# Editing a nanobody against a Segatella copri glycosyltransferase

An arginine on one of the target's strands stands out at this site, a positive charge in a patch crowded with phenylalanines. The target is a glycosyltransferase from Segatella copri, and the binder is a nanobody. Every structure and binding outcome here comes from computation, with nothing measured in the lab.

Target sequence: MEKKKEEVTELTDYKWFCFNGEPFMMYVSHDNAEHATTDFFDMNYNRLPLRMKDPNSDNPPAKPKEFEEMREYAKVLSRHIPFLRVDFYVISHKVYFGELTFFHNAGFCKVKPDKWNIKLGKLVKL

Starting nanobody: QVQLVESGGGLVQPGGSLRLSCVDSRSTFYSLISNWYRQAPGKERELVAALFGDVRTDYADSVKGRFTISRDNAKNTVYLQMRDLKPEDTAVYYCNLVEDPDDPESPWGQGTQVTVSS

Structure prediction before any mutation:
């Protein structure tokens, strides 16, 4: 059929829920043109029986080699912050910082701090 | 087919208790973040309590020790148990459930009025 989505399939987006320096859940979405899936994992990479709007995958992703690296970054980034979602991208086995999502009185605020992007590398373009 | 419906407010004397309920009619069995806010006349809406992933809670300093947020996923209901109520707690209370933080639009319900007065 078609086989030329390797650039897209290599880009994996990992979202980490953290509370005051403590990551407690990570989730991964896989999106094709018609159907998206989302799977949730605890810090031991056990799949949690949780579901947002998108269904869980029949073939959930394996634990990335970069899992502990991301966890350590998430700990540092979330220290002294009540709630923080930290987004990482993994491209060809390299971790890139994506986005921070804060929660406060008025709702969510999204931030892409340039200094942290420089430290972790630039977001993938394509 | 929306939405959040808050209930359980009313007029109560100082020191009293109320339990607020928020019914979520959507098909999901969980929200990653469940919140209660309040807004007094002439003031900005403020976060009162938050529940993250059914595991972690955070409270405004002004209500810590007096209010408890909880969730019953089987009933799609979020609660705010309020004890030792004070006149300063008088406000309209709003529930807010966030399934996906990437959805910037989390609709508000109409709220439920809590009035603490002797």
């Amino acid at each position: 059929m078609e086989k030329k989505k390797e650039e897209v399939t290599e880009l994996t987006d990992y979202k980490w829920f953290c509370f005051n320096g403590e990551p407690f859940m990570m989730y991964v979405s896989h999106d094709n043109a018609e159907h998206a899936t989302t799977d949730f994992f605890d810090m031991n990479y056990n799949r949690l029986p949780l579901r947002m709007k998108d269904p869980n995958s029949d073939n959930p992703p394996a634990k990335p080699k970069e899992f502990e690296e991301m966890r350590e970054y998430a700990k540092v980034l979330s220290r002294h912050i009540p709630f923080l979602r930290v987004d990482f991208y993994v491209i060809s086995h390299k971790v890139y910082f994506g986005e921070l999502t804060f929660f406060h009185n008025a709702g969510f605020c999204k931030v892409k701090p340039d200094k942290w992007n420089i430290k972790l590398g630039k977001l993938v373009k394509l | 087919q929306v939405q959040l419906v808050e209930s359980g407010g009313g007029l109560v004397q100082p020191g009293g208790s109320l339990r607020l309920s928020c019914v979520d009619s959507r098909s999901t069995f969980y929200s990653l973040i469940s919140n209660w806010y309040r807004q007094a006349p002439g003031k900005e809406r403020e976060l009162v309590a938050a529940l993250f992933g059914d595991v972690r809670t955070d409270y405004a300093d002004s209500v810590k020790g007096r209010f408890t947020i909880s969730r019953d996923n089987a009933k799609n209901t979020v609660y705010l148990q309020m004890r030792d109520l004070k006149p300063e707690d008088t406000a309209v209370y709003y529930c807010n459930l966030v399934e996906d933080p990437d959805d910037p639009e989390s609709p508000w319900g109409q709220g439920t009025q809590v009035t603490v007065s002797s």

Numbering runs sequentially along each chain, without an antibody scheme. Each candidate is built on and compared with the reference, the best design so far. Edits are always in the binder.

## I33L and R56L

Together, I33L and R56L are expected to reduce affinity. In the reference, I33 in CDR1 rests against target F83 and F108, while R56 in CDR2 touches target F19 and forms a salt bridge with E22. Leucine changes the branching at 33 and removes the charge at 56. The candidate has no reliable pose, and neither edit can be singled out.

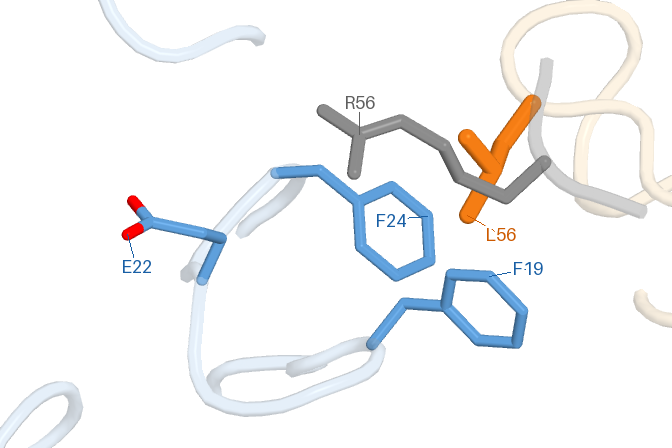
R56L with target F19, E22 and F24; close-ups show the old side chain in gray, the new one in orange and the target in blue. The close-ups each come from a single predicted structure, whose polar contacts are dashed; the text counts only contacts that most of the models share.

## F52R and V98F

The predicted effect of F52R with V98F is strongly negative. F52 in CDR2 normally sits among target F24, F83 and F103, and V98 in CDR3 meets target F108. Charge in that aromatic cluster could be costly, as could extra bulk at 98, but there is no trustworthy pose to check.

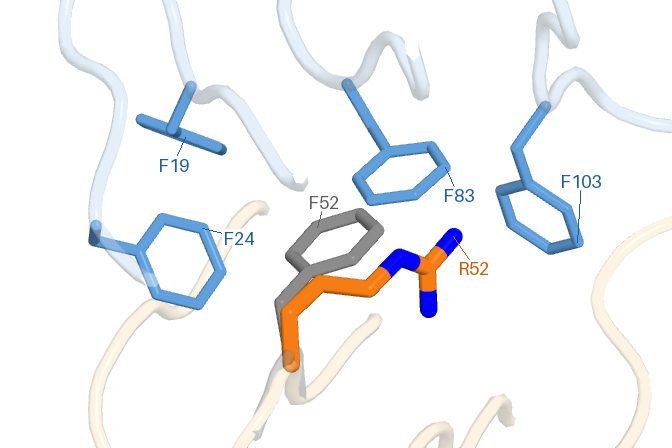
F52R, laid onto the earlier pose, with target F19, F24, F83 and F103.

## Y30H and F52N

Combining Y30H and F52N is expected to reduce affinity sharply. Y30 in CDR1 lies along the target loop of L50, R51 and M52. Histidine offers a smaller, more polar ring there, and asparagine removes the ring at 52 entirely. Lost hydrophobic packing is a plausible cause, though the candidate's placement is uncertain.

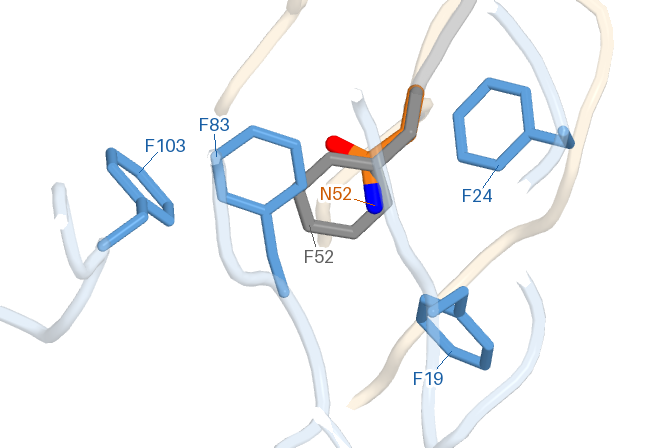
F52N, overlaid on the earlier pose, with target F19, F24, F83 and F103.

## Y30R and N35R

For Y30R plus N35R, the predicted effect is large and negative. Arginines replace the tyrosine beside target R51 and the small CDR1 amide against target F103. Repulsion at one spot and crowding at the other are possible, but remain guesses without a dependable pose.

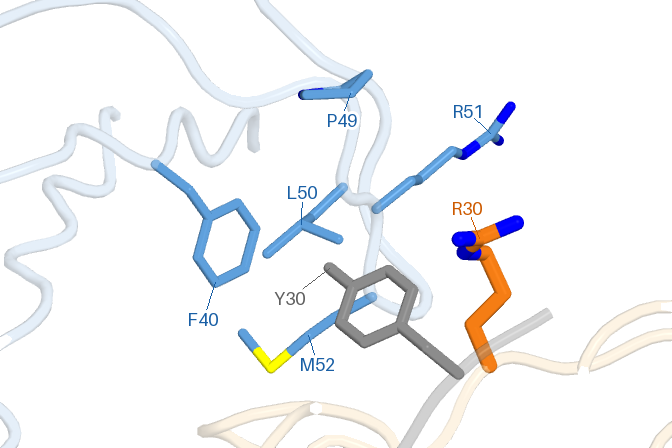
Y30R, placed on the earlier pose, with target L50, R51 and M52.

## L32M and D100M

L32M and D100M leave predicted affinity about unchanged, so the reference stays. In CDR1, methionine keeps the contacts L32 makes with target F17, F40 and M52, but misses Y27. M100 in CDR3 touches target M52, as the aspartate does. The pose shifts, and binder L47 trades target F103 for G107 and F108. Contacts seem to be rearranged with no net benefit.

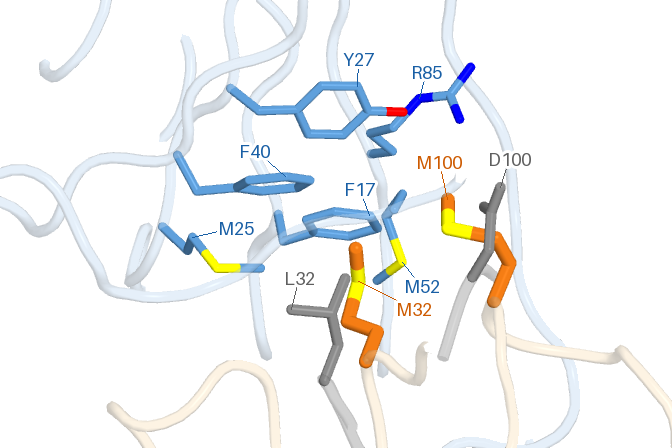
L32M and D100M with target F17, Y27, F40 and M52.

## F52S and D102W

A steep drop in affinity is expected from F52S with D102W. Serine gives up the aromatic packing at 52, while tryptophan cannot make the salt bridges that D102 in CDR3 forms with target R85 and K110. Either loss could matter, and no convincing pose emerges.

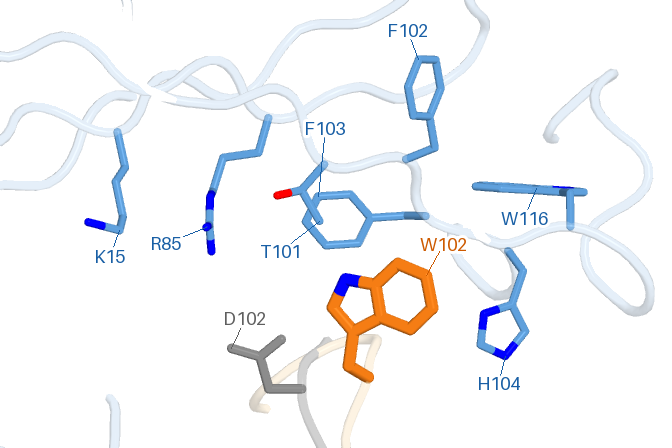
D102W with target K15, R85, F103 and H104.

## L32W and R56Y

The pair L32W and R56Y has a negative predicted effect. W32 keeps target F17, F40 and M52 and exchanges Y27 for M25. Y56 lies against target F24 and L48, giving up F19 and the E22 salt bridge. As the pose shifts, binder I33 loses target F108, and binder N35 and L47 lose target F103. The larger rings find partners, but perhaps at the expense of the surrounding fit.

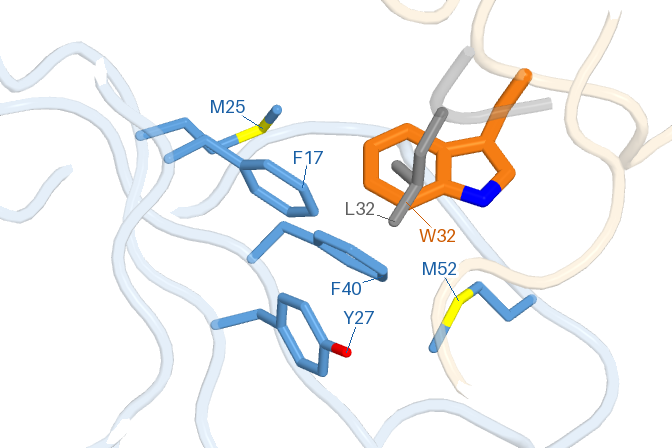
L32W with target F17, M25, Y27, F40 and M52.

## Y30F

Alone, Y30F has a roughly neutral predicted effect and is not kept. F30 still touches target L50 and makes a backbone-to-backbone hydrogen bond with R51, in place of packing against R51 and M52. Binder E99 picks up target M52. The tyrosine hydroxyl appears dispensable.

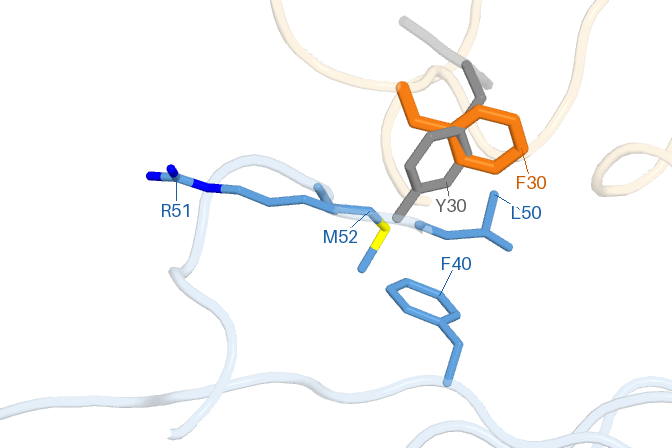
Y30F with target F40, L50, R51 and M52.

## Y30F and P101E

Y30F together with P101E is expected to reduce affinity. Since Y30F alone changes little, P101E is the likelier cause. This CDR3 proline nestles against target F17 and F108, and glutamate brings charge and backbone flexibility to a hydrophobic spot. The pose is too uncertain to confirm that reading.

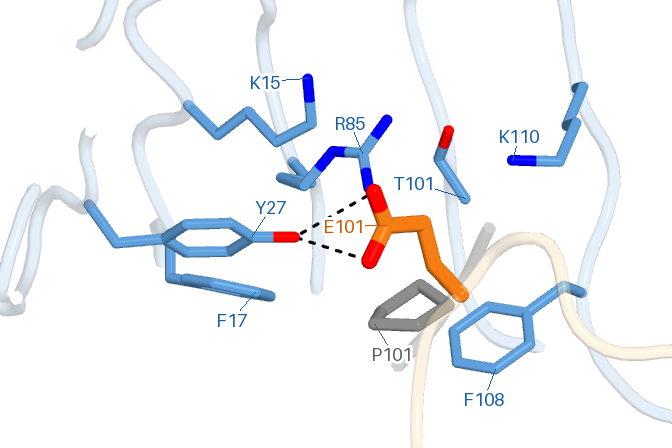
P101E with target F17, R85, F108 and K110.

## R56L and D58N

R56L with D58N is expected to enhance affinity, and this candidate becomes the reference. L56 leaves target F19 and E22 to settle against F24 and M25, a good chemical match for leucine. N58, also in CDR2, keeps the contact with target F19 without a charge.

The pose shifts. Framework Y37 gains a hydrogen bond to the backbone of target F103 and touches H104, and framework L47 reaches target F83. Binder L32 loses target F17 and Y27, and binder I33 loses target F108. A neutral CDR2 face may suit this surface, but R56L also appeared in the unfavorable pairing with I33L, so it cannot take the credit alone.

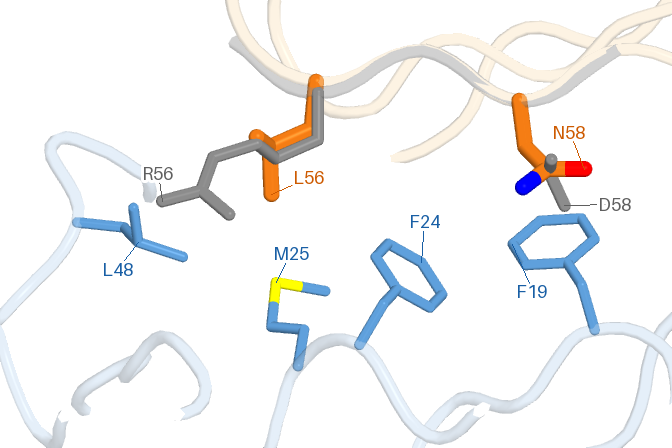
R56L and D58N, with the old binder laid onto the new pose, beside target F19, F24, M25 and L48.

## G53Y and P104I

With G53Y and P104I, the predicted effect is negative. Y53 in CDR2 turns a glancing contact with target L50 into real packing, while I104 in CDR3 loses the proline's contact with target F108. Binder D102 gains a salt bridge with target K15 and a hydrogen bond to Y27. Replacing glycine and proline can disturb loop shapes, which might outweigh these additions.

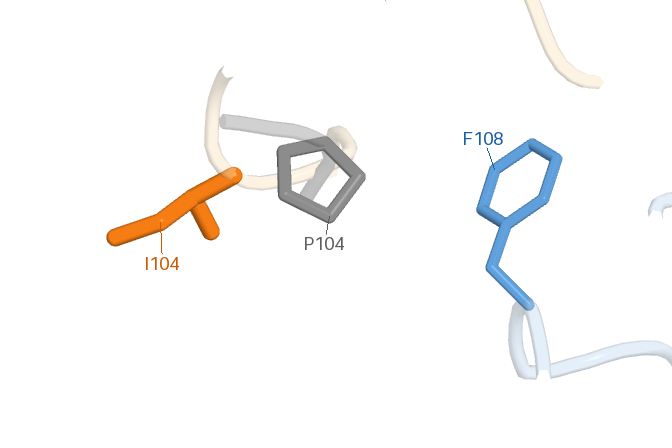
P104I with target F108.

## N58S

N58S is expected to reduce affinity. Serine still touches target F19, but binder Y37 stops packing against target F103 and H104 and meets A106 instead. A new salt bridge from binder D100 to target K53 apparently does not compensate. The larger asparagine may help seat the framework.

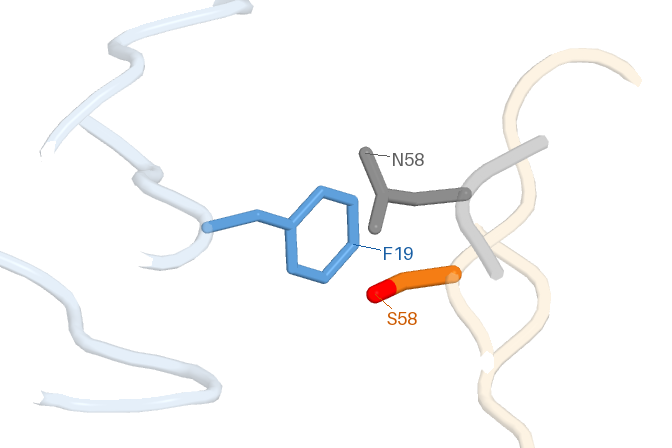
N58S with target F19.

## D102Y

The single edit D102Y has a strongly negative predicted effect. Tyrosine packs against and hydrogen-bonds to target K15, but the salt bridge to target R85 is gone. With no other edit involved, this is good evidence that the position favors a small acid able to pair with that arginine.

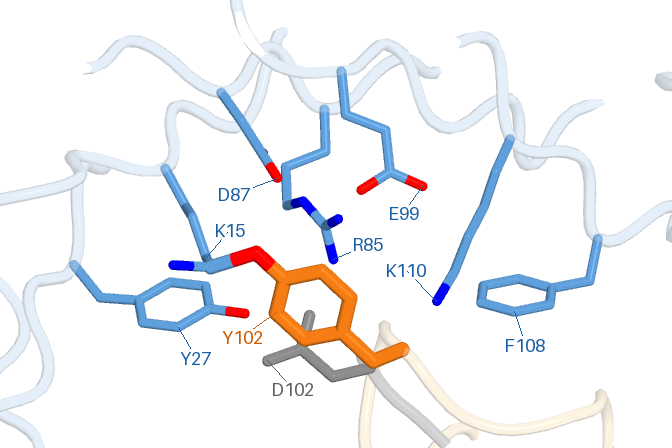
D102Y with target K15, R85, D87, E99 and K110.

## I33L and P101Y

Pairing I33L with P101Y is expected to reduce affinity. L33 keeps target F83 and trades F17 for F103. Y101 retains target F17, M52 and the backbone hydrogen bond to R85, adding Y27 and F40 while losing F103. Binder D100 gains a salt bridge to target K53. Binder D102 hydrogen-bonds to target Y27 but loses its R85 salt bridge, which may cost more than the added contacts return.

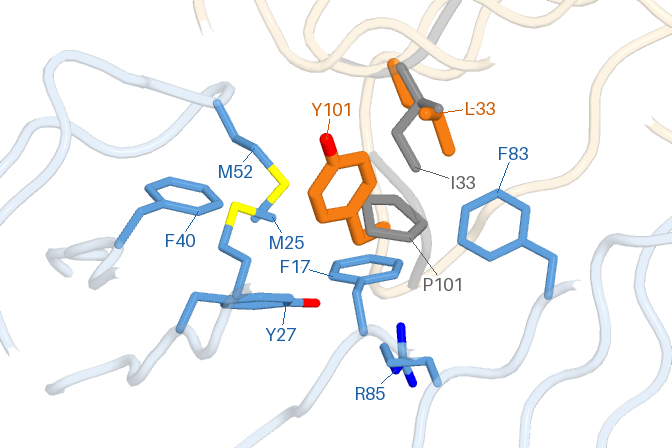
P101Y and I33L with target F17, Y27, F40, F83 and R85.

## E105P

The predicted effect of E105P is positive, and the edit joins the reference. The CDR3 glutamate has no stable target contact, whereas proline lies against target G107 and F108. Framework W108 also reaches target F108, although binder P104 lets go of it. Binder Y37 trades packing on target F103 for packing and a hydrogen bond at A106. Proline plausibly provides a compact nonpolar surface while stiffening the loop.

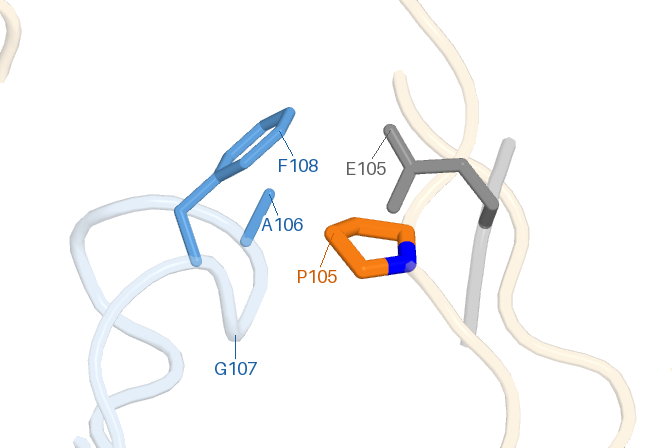
E105P with target A106, G107 and F108.

## S31P and D54N

S31P and D54N together are expected to enhance affinity, and both are carried forward. Neither position, in CDR1 and CDR2 respectively, touches the target steadily before or after. Binder Y37 loses its links to target A106, and binder A50 loses target F83, so contacts do not explain the gain. A stiffer CDR1 or the removal of a charge might contribute.

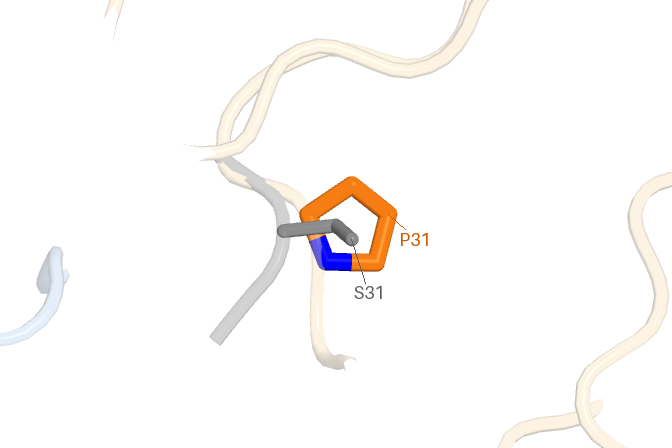
S31P, with no target residue close enough to be drawn.

## The resulting design

The best design overall carries S31P, D54N, R56L, D58N and E105P. Its predicted affinity is far better than that of the start, and its interface is modelled with confidence.

Final nanobody: QVQLVESGGGLVQPGGSLRLSCVDSRSTFYPLISNWYRQAPGKERELVAALFGNVLTNYADSVKGRFTISRDNAKNTVYLQMRDLKPEDTAVYYCNLVEDPDDPPSPWGQGTQVTVSS

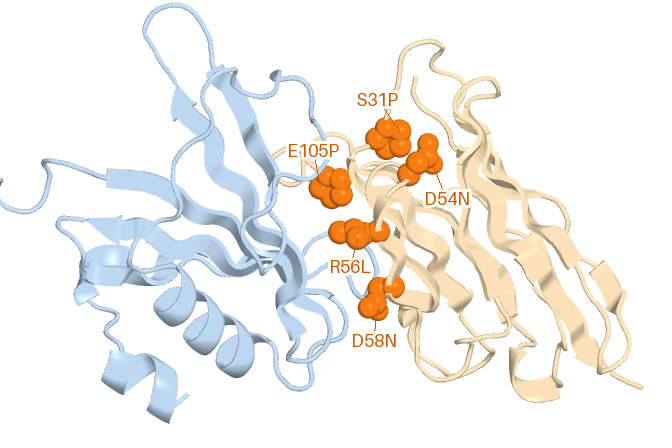
The final complex, with the target in pale blue, the binder in pale orange and side chains that differ from the start as orange spheres.

## What this target wants

The predictions favor broad hydrophobic coverage. Binder F52 sits at the center, against target F17, F19, F24, M25, L50 and F83, flanked by the aliphatic L32, I33 and L56. N58 is preferred over serine beside target F19, and framework Y37 hydrogen-bonds to the backbone of target F103.

In CDR3, they favor compact prolines at 101 and 105, against target F17 and F108 respectively. They also favor aspartate at 102 to pair with target R85, despite the nearby acids D87 and E99.

Avoid tyrosine at 102, and be wary of polar or charged replacements for F52, replacing P101, or I33L, although those were only tried alongside other edits. Adding large aromatic rings often creates contacts here, yet no candidate that does so improves predicted affinity.